# Reading the interface between a minibinder and a bacterial toxin

Target, a bacterial protein listed as a toxin: MPAVKRTAQAEEDLIEIWIYIAQDNPGAADRVLDDIEEKCDALANNPLMGRLRAEIAPELRYFAVGKYLILYRTVQDGIEVVRVIHGARDWHHLF

Starting binder, 91 residues: SKEDKRFFERLERFLKVMLRYFEDVPELYKRFSELIELMVEKFKEGDTSVINIAIQFLSALEEILASGKSSEEIQKEVAEAIEKYIEAALQ

Backbone model:
């Protein structure tokens, strides 16, 4: 089965997102994380779904889920999630 | 409830991710692990108030780690947070 790998920073991004929402609405926090994880699984099965931004980094793609962007790269047997960030954030400087 | 159980399992997973930051600080790692175990035990006993305690603790940890303070000050503040939330969980 195609794999979803996550960098250490991507794991920390998910914790930060979840905590931010869970302080006010724990159920909403879980739904957001479930949606992101489900989309990561979909991207692993079809890695070219996200928009290519090779000018920022080789093989870098992104896909929006709600207000968040999944930043990932294609790998031989799936994807590697590099970051998960709020879509309003200026993320170009992260690379 | 099943929703509470699933929520707490994710929360426990996140706490364990944060625990790894302190693998090289044995006394702090041990107390942090003990807090996690205490909250898990209380949750299994039906005390759902530990869900809020765990969210508050995880939020405090994120703020401390993002503070830009020295490693020594971060460890001191983390140790203080651990003891505060052990006390809260024992209430």
């Amino acid at each position: 089965m195609p794999a979803v790998k996550r960098t250490a920073q991507a794991e920390e991004d998910l914790i930060e997102i979840w905590i931010y929402i869970a302080q006010d609405n724990p159920g909403a926090a879980d739904r957001v994380l479930d949606d992101i994880e489900e989309k990561c699984d979909a991207l692993a099965n079809n890695p070219l779904m996200g928009r290519l931004r090779a000018e920022i980094a080789p093989e870098l793609r992104y896909f929006a889920v709600g207000k968040y962007l999944i930043l990932y790269r294609t790998v031989q047997d799936g994807i590697e999630v590099v970051r998960v960030i709020h879509g309003a954030r200026d993320w170009h400087h992260l690379f | 409830s099943k929703e509470d159980k699933r929520f707490f399992e994710r929360l426990e997973r996140f706490l364990k991710v944060m625990l790894r930051y302190f693998e090289d600080v044995p006394e702090l790692y041990k107390r942090f692990s003990e807090l996690i175990e205490l909250m898990v035990e209380k949750f299994k006993e039906g005390d759902t108030s530990v869900i809020n305690i765990a969210i508050q603790f995880l939020s405090a940890l994120e703020e401390i780690l993002a503070s830009g303070k020295s490693s020594e000050e971060i460890q001191k503040e983390v140790a203080e947070a651990i003891e505060k939330y052990i006390e809260a969980a024992l209430q």

The target site is helical, with a hydrophobic patch of Ile15, Trp18, Ile19 and Leu33. Target Glu11, Glu12 and Glu16 form one acidic cluster beside it, and Asp30, Asp34 and Glu37 another. The binder meets this surface with helices 1 and 3.

All structures and outcomes here come from computation, not from experiment. Each mutant is built on the current lead, initially the starting binder, and replaces it only by ranking higher.

## Helix 1, from the patch to target Glu12

Does p.Arg10Ile strengthen predicted binding to the target?

Result: No, predicted binding gets much weaker. Binder Arg10 lies against target Trp18 and Leu33, forms salt bridges with Asp30, Asp34 and Glu37, and hydrogen-bonds to the Asp30 backbone. The mutant cannot be placed reliably, and a short, branched, uncharged side chain is probably a poor fit here.

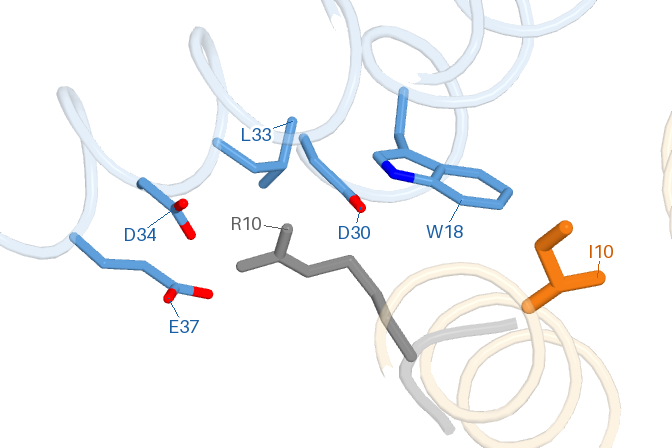
p.Arg10Ile overlaid on the earlier pose, with the old side chain gray, the new one orange, and target Trp18, Asp30, Leu33, Asp34 and Glu37 blue. Here and below, any dashes link polar atoms that lie close in one sampled model; the text counts only contacts that most of the models share.

True or false: p.Phe14Trp strengthens modelled binding.

Result: False; modelled binding gets far weaker. Binder Phe14 rests on target Ile15 and Trp18, whereas tryptophan yields no dependable complex. Its larger ring system may not fit the available space.

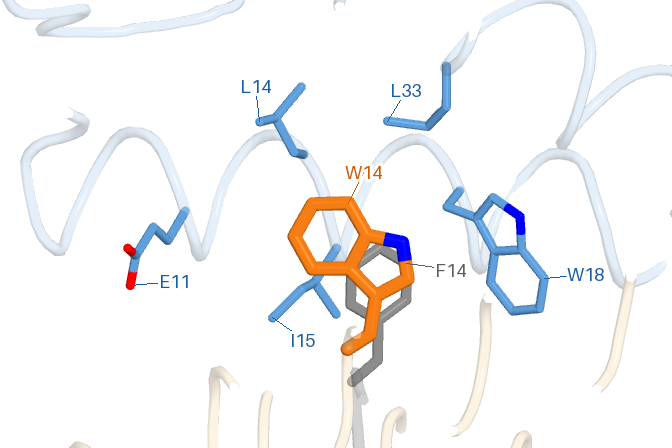
p.Phe14Trp beside target Ile15, Trp18 and Leu33.

Consider p.Tyr21Arg. Does it raise, lower, or preserve predicted affinity?

Result: It raises predicted affinity, and this mutant becomes the current lead. Binder Tyr21 touches and hydrogen-bonds to target Glu12. Arginine forms a salt bridge with the same residue, suggesting that this acidic edge prefers a positive partner to a neutral hydroxyl.

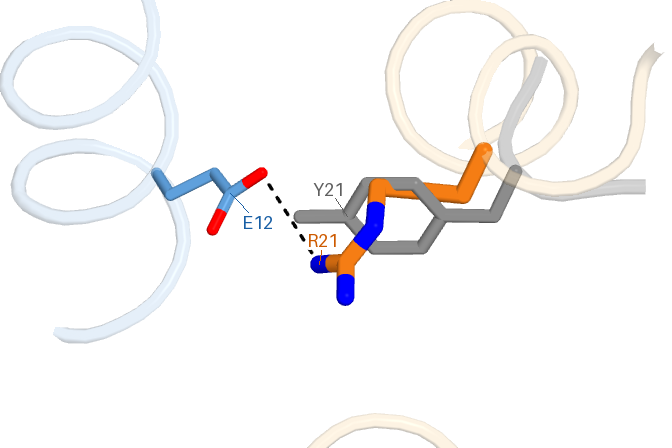
p.Tyr21Arg beside target Glu12.

## Around target Trp18 and Ile15

Rate p.Leu11Trp/p.Phe14Ile: helps, hurts, or neutral?

Result: It hurts predicted binding badly. Binder Leu11 and Phe14 both contact target Trp18, and Phe14 also meets Ile15. The mutant has no trustworthy binding position, so keeping both residues hydrophobic appears insufficient. Either substitution could be responsible.

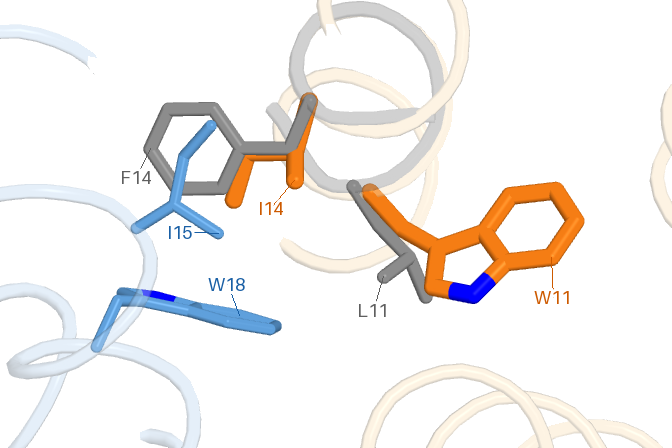
p.Leu11Trp/p.Phe14Ile with target Ile15 and Trp18.

Does p.Phe7Tyr strengthen computed binding?

Result: No, computed binding gets weaker. In the current lead, binder Phe7 touches target Trp18, Ala22, Pro26 and Asp30. Tyrosine keeps Pro26 and Asp30 and hydrogen-bonds to the target Gly27 backbone, but leaves Trp18 and Ala22. Binder Ile55 also trades target Gln23 for Trp18. The new hydrogen bond apparently does not repay the lost packing.

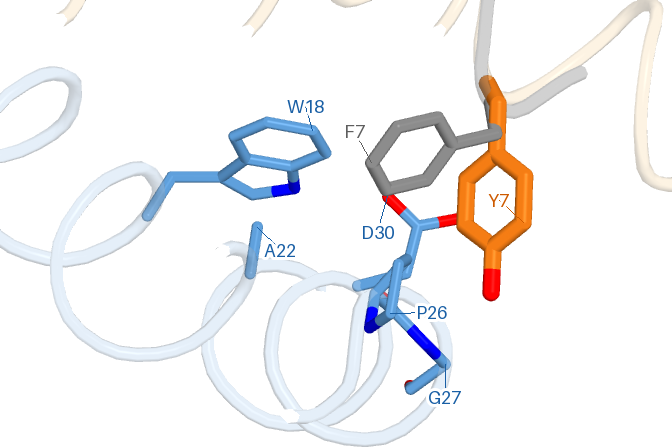
p.Phe7Tyr among target Trp18, Ala22, Pro26, Gly27 and Asp30.

True or false: p.Arg10Trp/p.Phe14Leu strengthens predicted binding.

Result: False; predicted binding falls sharply. No reliable complex emerges. Tryptophan cannot reproduce the salt bridges of binder Arg10, and leucine offers target Ile15 and Trp18 less surface than binder Phe14 does, but their effects cannot be separated.

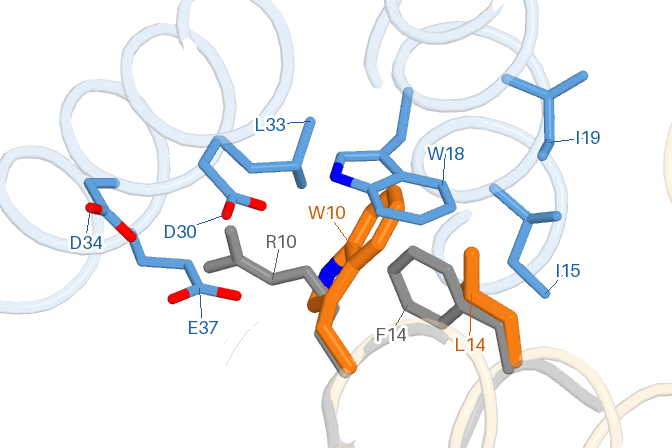
p.Arg10Trp/p.Phe14Leu overlaid on the earlier pose, near target Ile15, Trp18, Asp30, Asp34 and Glu37.

Consider p.Val17Met. Does it raise, lower, or preserve modelled affinity?

Result: It lowers modelled affinity. Binder Val17 contacts target Ile15. Methionine keeps that contact and reaches target Glu11, while binder Ile55 loses target Gln23. The contacts do not clearly explain the decline, though extra nonpolar surface beside an acid may offer little.

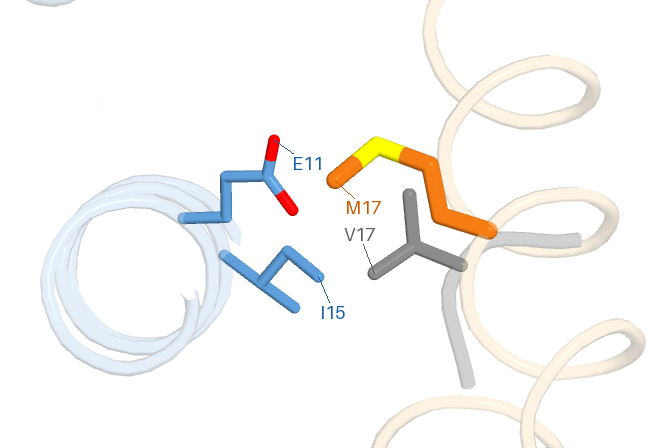
p.Val17Met next to target Glu11 and Ile15.

Rate p.Phe14Arg: helps, hurts, or neutral?

Result: It is predicted to hurt greatly. The binder loses the ring that covers target Ile15 and Trp18, and its placement becomes uncertain. Although the target is acidic nearby, burying a charge against this hydrophobic patch is probably costly.

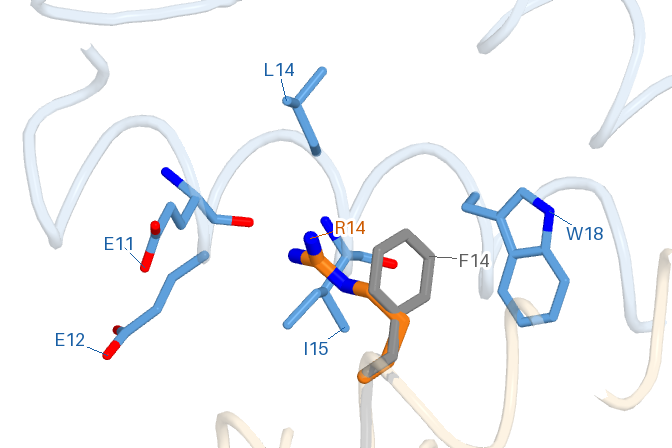
p.Phe14Arg overlaid on the earlier pose, near target Glu11, Glu12, Ile15 and Trp18.

## Helices 1 and 3 across the patch

Does p.Phe7Thr/p.Leu58Lys strengthen predicted binding?

Result: No, predicted binding gets far weaker. Threonine is much smaller than binder Phe7, which spans target Trp18 and Pro26, and lysine puts a charge where binder Leu58 meets target Ile19. Either could do harm, but the pair gives no dependable structure to inspect.

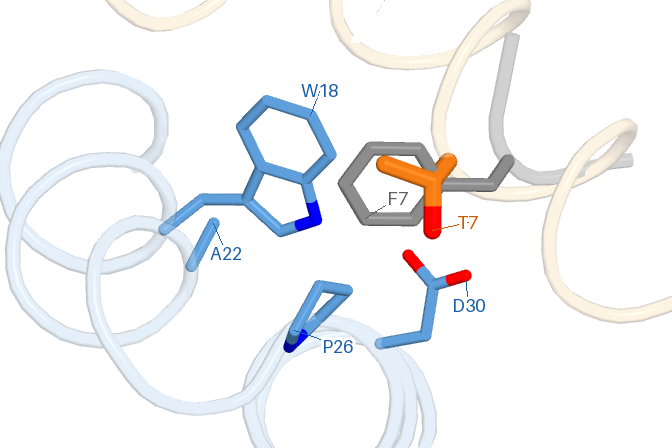
p.Phe7Thr overlaid on the earlier pose, with target Trp18, Ala22, Pro26 and Asp30.

True or false: p.Arg6Lys/p.Glu62Leu strengthens computed binding.

Result: True, computed binding improves, and both substitutions join the current lead. Binder Lys6 keeps the salt bridge that arginine makes with target Asp34. Binder Glu62 sits close to the like charge of target Glu16, whereas leucine lies against Ile15 and Glu16 without that repulsion. Elsewhere, binder Met18 gains target Glu12, binder Leu58 gains target Ile15, and binder Phe7 loses target Asp30. Relief of repulsion is a plausible cause, but neither substitution is tested alone.

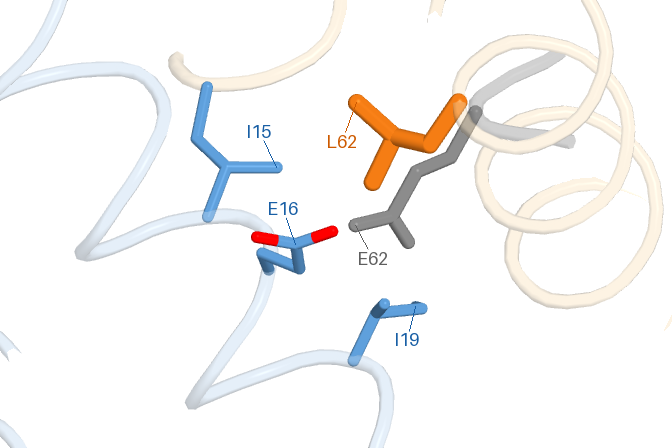
p.Glu62Leu facing target Ile15, Glu16 and Ile19.

Consider p.Arg10Lys. Does it raise, lower, or preserve predicted affinity?

Result: It lowers predicted affinity greatly. Lysine retains target Trp18 and the Asp30 salt bridge but loses Leu33, Asp34 and Glu37. Binder Lys6 also loses its bridge to target Asp34. Positive charge alone seems unable to replace arginine's longer reach and broad guanidinium group.

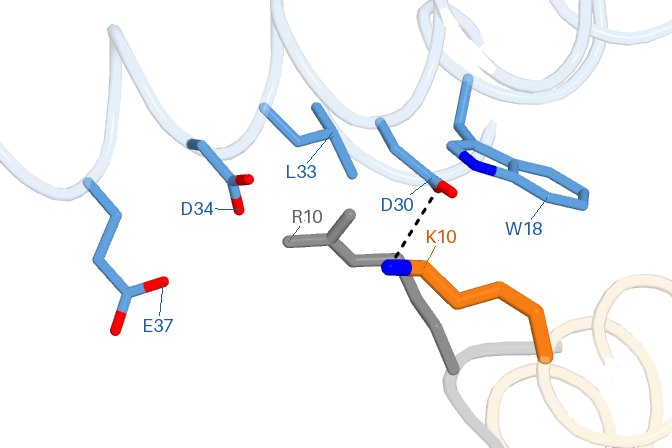
p.Arg10Lys with target Trp18, Asp30, Leu33, Asp34 and Glu37.

Rate p.Leu11Phe: helps, hurts, or neutral?

Result: It hurts modelled binding. Both side chains touch target Trp18. Binder Phe7 even regains target Asp30, and binder Arg13 forms a salt bridge with target Glu37, so the contacts leave the loss unexplained.

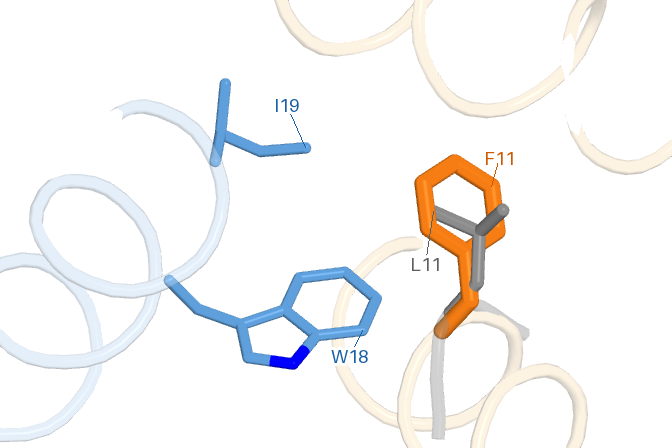
p.Leu11Phe beside target Trp18 and Ile19.

Does p.Leu62Asn strengthen predicted binding?

Result: No, predicted binding gets weaker. Binder Leu62 sits against target Ile15 and Glu16, while asparagine only grazes Glu16 and Ile19. Among other shifts, binder Phe7 loses target Ala22 and binder Met18 loses target Glu12. Since asparagine is also uncharged, leucine probably contributes through hydrophobic packing as well as neutrality.

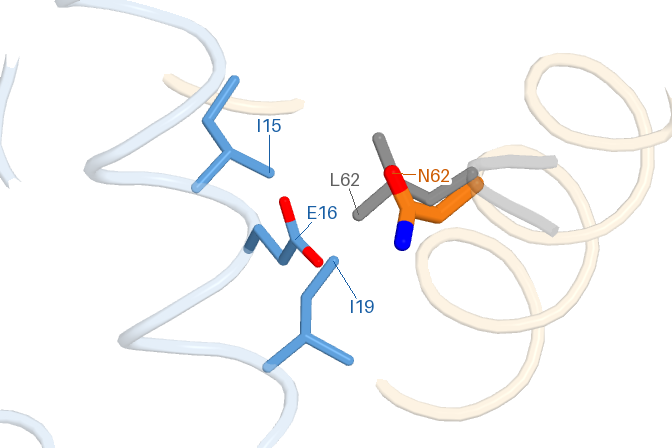
p.Leu62Asn facing target Ile15, Glu16 and Ile19.

## The acidic edge at target Asp30 and Asp34

True or false: p.Arg10Ala strengthens modelled binding.

Result: False; modelled binding gets weaker. Alanine keeps only target Trp18, giving up Leu33 and all of arginine's salt bridges. The bridges from binder Lys6 to target Asp34 and binder Arg20 to target Glu11 also disappear. The contacts do not explain why alanine costs less than lysine.

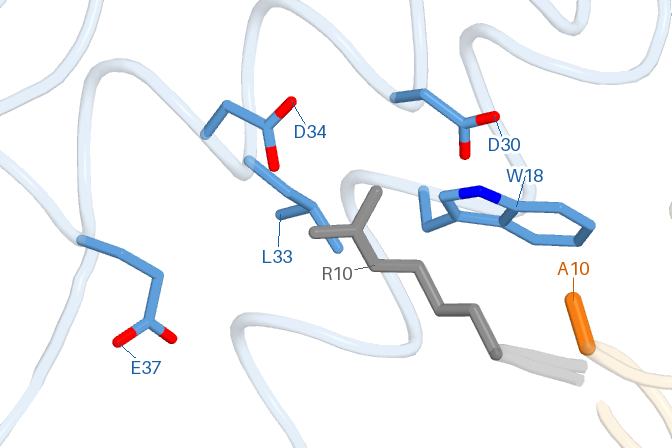
p.Arg10Ala with target Trp18, Asp30, Leu33, Asp34 and Glu37.

Consider p.Phe7Arg. Does it raise, lower, or preserve computed affinity?

Result: It raises computed affinity greatly, and this mutant becomes the current lead. Like binder Phe7, arginine touches target Trp18 and Pro26; it gives up Ala22 and adds a salt bridge with Asp30. Binder Ile55 gains target Trp18 and binder Leu62 gains target Ile19, while binder Leu58 loses target Ile15. Arginine seems to suit this boundary, offering a nonpolar stem to the patch and a charged tip to the acid.

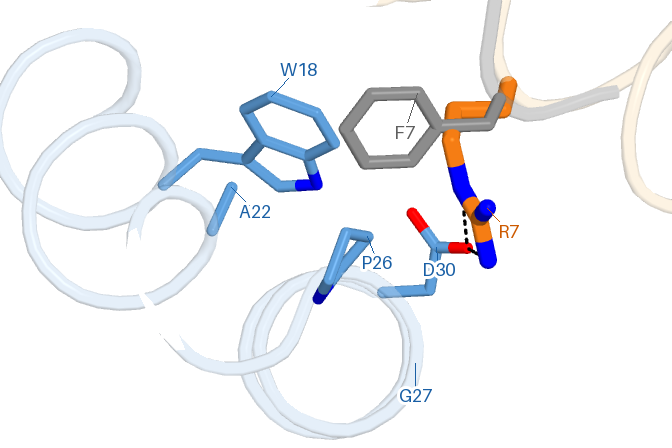
p.Phe7Arg among target Trp18, Ala22, Pro26 and Asp30.

Rate p.Lys6Gly: helps, hurts, or neutral?

Result: It is predicted to be about neutral, and the current lead keeps Lys6. Glycine gives up the salt bridge to target Asp34 and makes no lasting contact. That bridge appears dispensable, perhaps because binder Arg10 already pairs with the same acid.

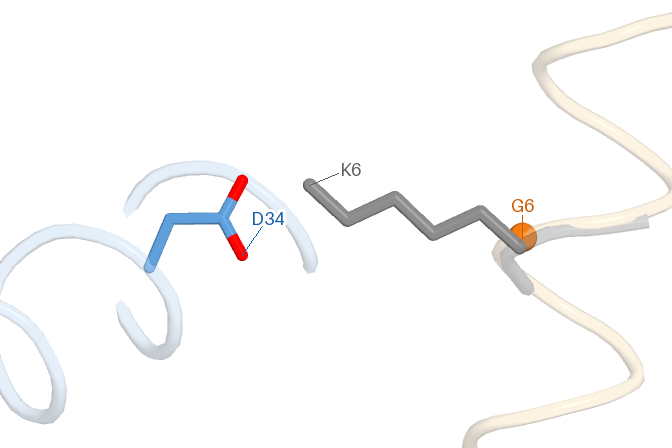
p.Lys6Gly near target Asp34.

## The hydrophobic face of helix 1

Does p.Leu11Asp strengthen predicted binding?

Result: No, predicted binding gets much weaker. Aspartate still touches target Trp18, but binder Arg7 loses that ring, binder Phe14 loses target Leu33, and binder Met18 loses target Glu12. New polar contacts from binder Arg10 and Arg13 do not compensate. A carboxylate is probably unwelcome against a hydrophobic patch bordered by acids.

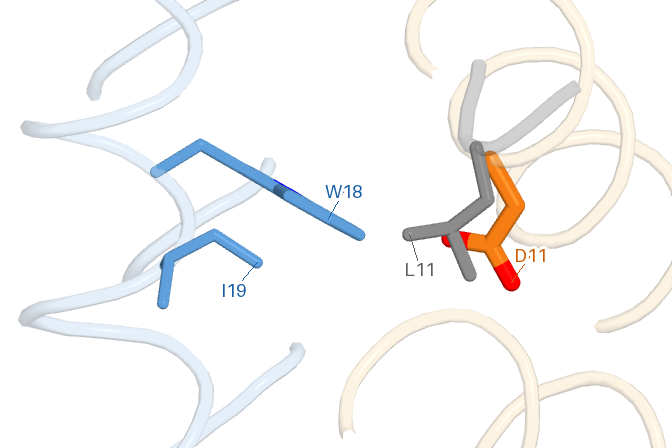
p.Leu11Asp beside target Trp18 and Ile19.

True or false: p.Phe14Met strengthens modelled binding.

Result: False; modelled binding is essentially unchanged, and the current lead keeps Phe14. Methionine retains target Ile15 and Trp18, though not Leu33. An aromatic ring seems unnecessary here if a flexible nonpolar chain can fill similar space.

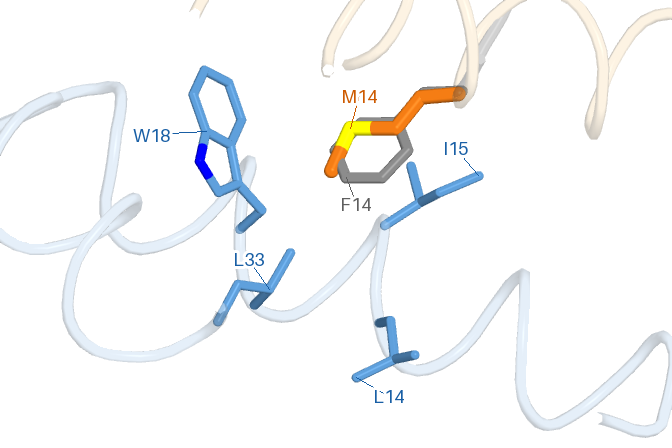
p.Phe14Met with target Leu14, Ile15, Trp18 and Leu33.

## The whole interface

The best design carries p.Arg6Lys/p.Phe7Arg/p.Tyr21Arg/p.Glu62Leu. It ranks far above the starting binder, and its interface is predicted with confidence.

Its sequence: SKEDKKRFERLERFLKVMLRRFEDVPELYKRFSELIELMVEKFKEGDTSVINIAIQFLSALLEILASGKSSEEIQKEVAEAIEKYIEAALQ

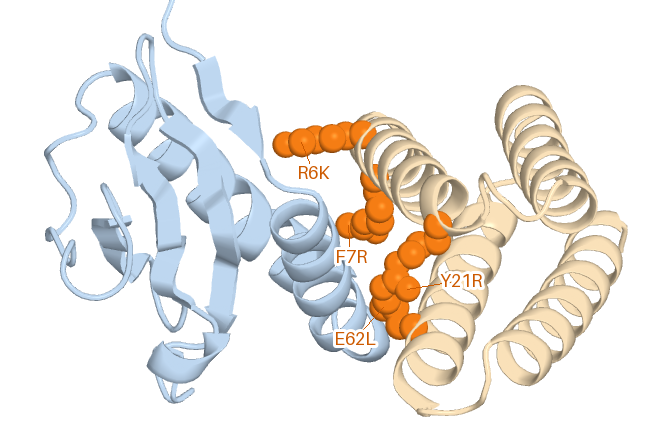
The final complex, with the target pale blue, the binder pale orange, and side chains that differ from the start as orange spheres.

What does this target want from a binder?

The predictions favor well-fitted nonpolar side chains over target Ile15, Trp18 and Ile19: leucine at binder position 11, phenylalanine or methionine at 14, valine over methionine at 17, and leucine at 62. Binder Leu58 also covers this patch, although its separate importance is untested.

At the acidic borders, they favor arginine at binder position 7 for target Asp30, at 10 for Asp30, Asp34 and Glu37, and at 21 for Glu12. Binder position 6 appears tolerant. They disfavor replacing binder Arg10, even with lysine, putting aspartate at 11 or arginine at 14, and introducing larger aromatic side chains at 7, 11 or 14.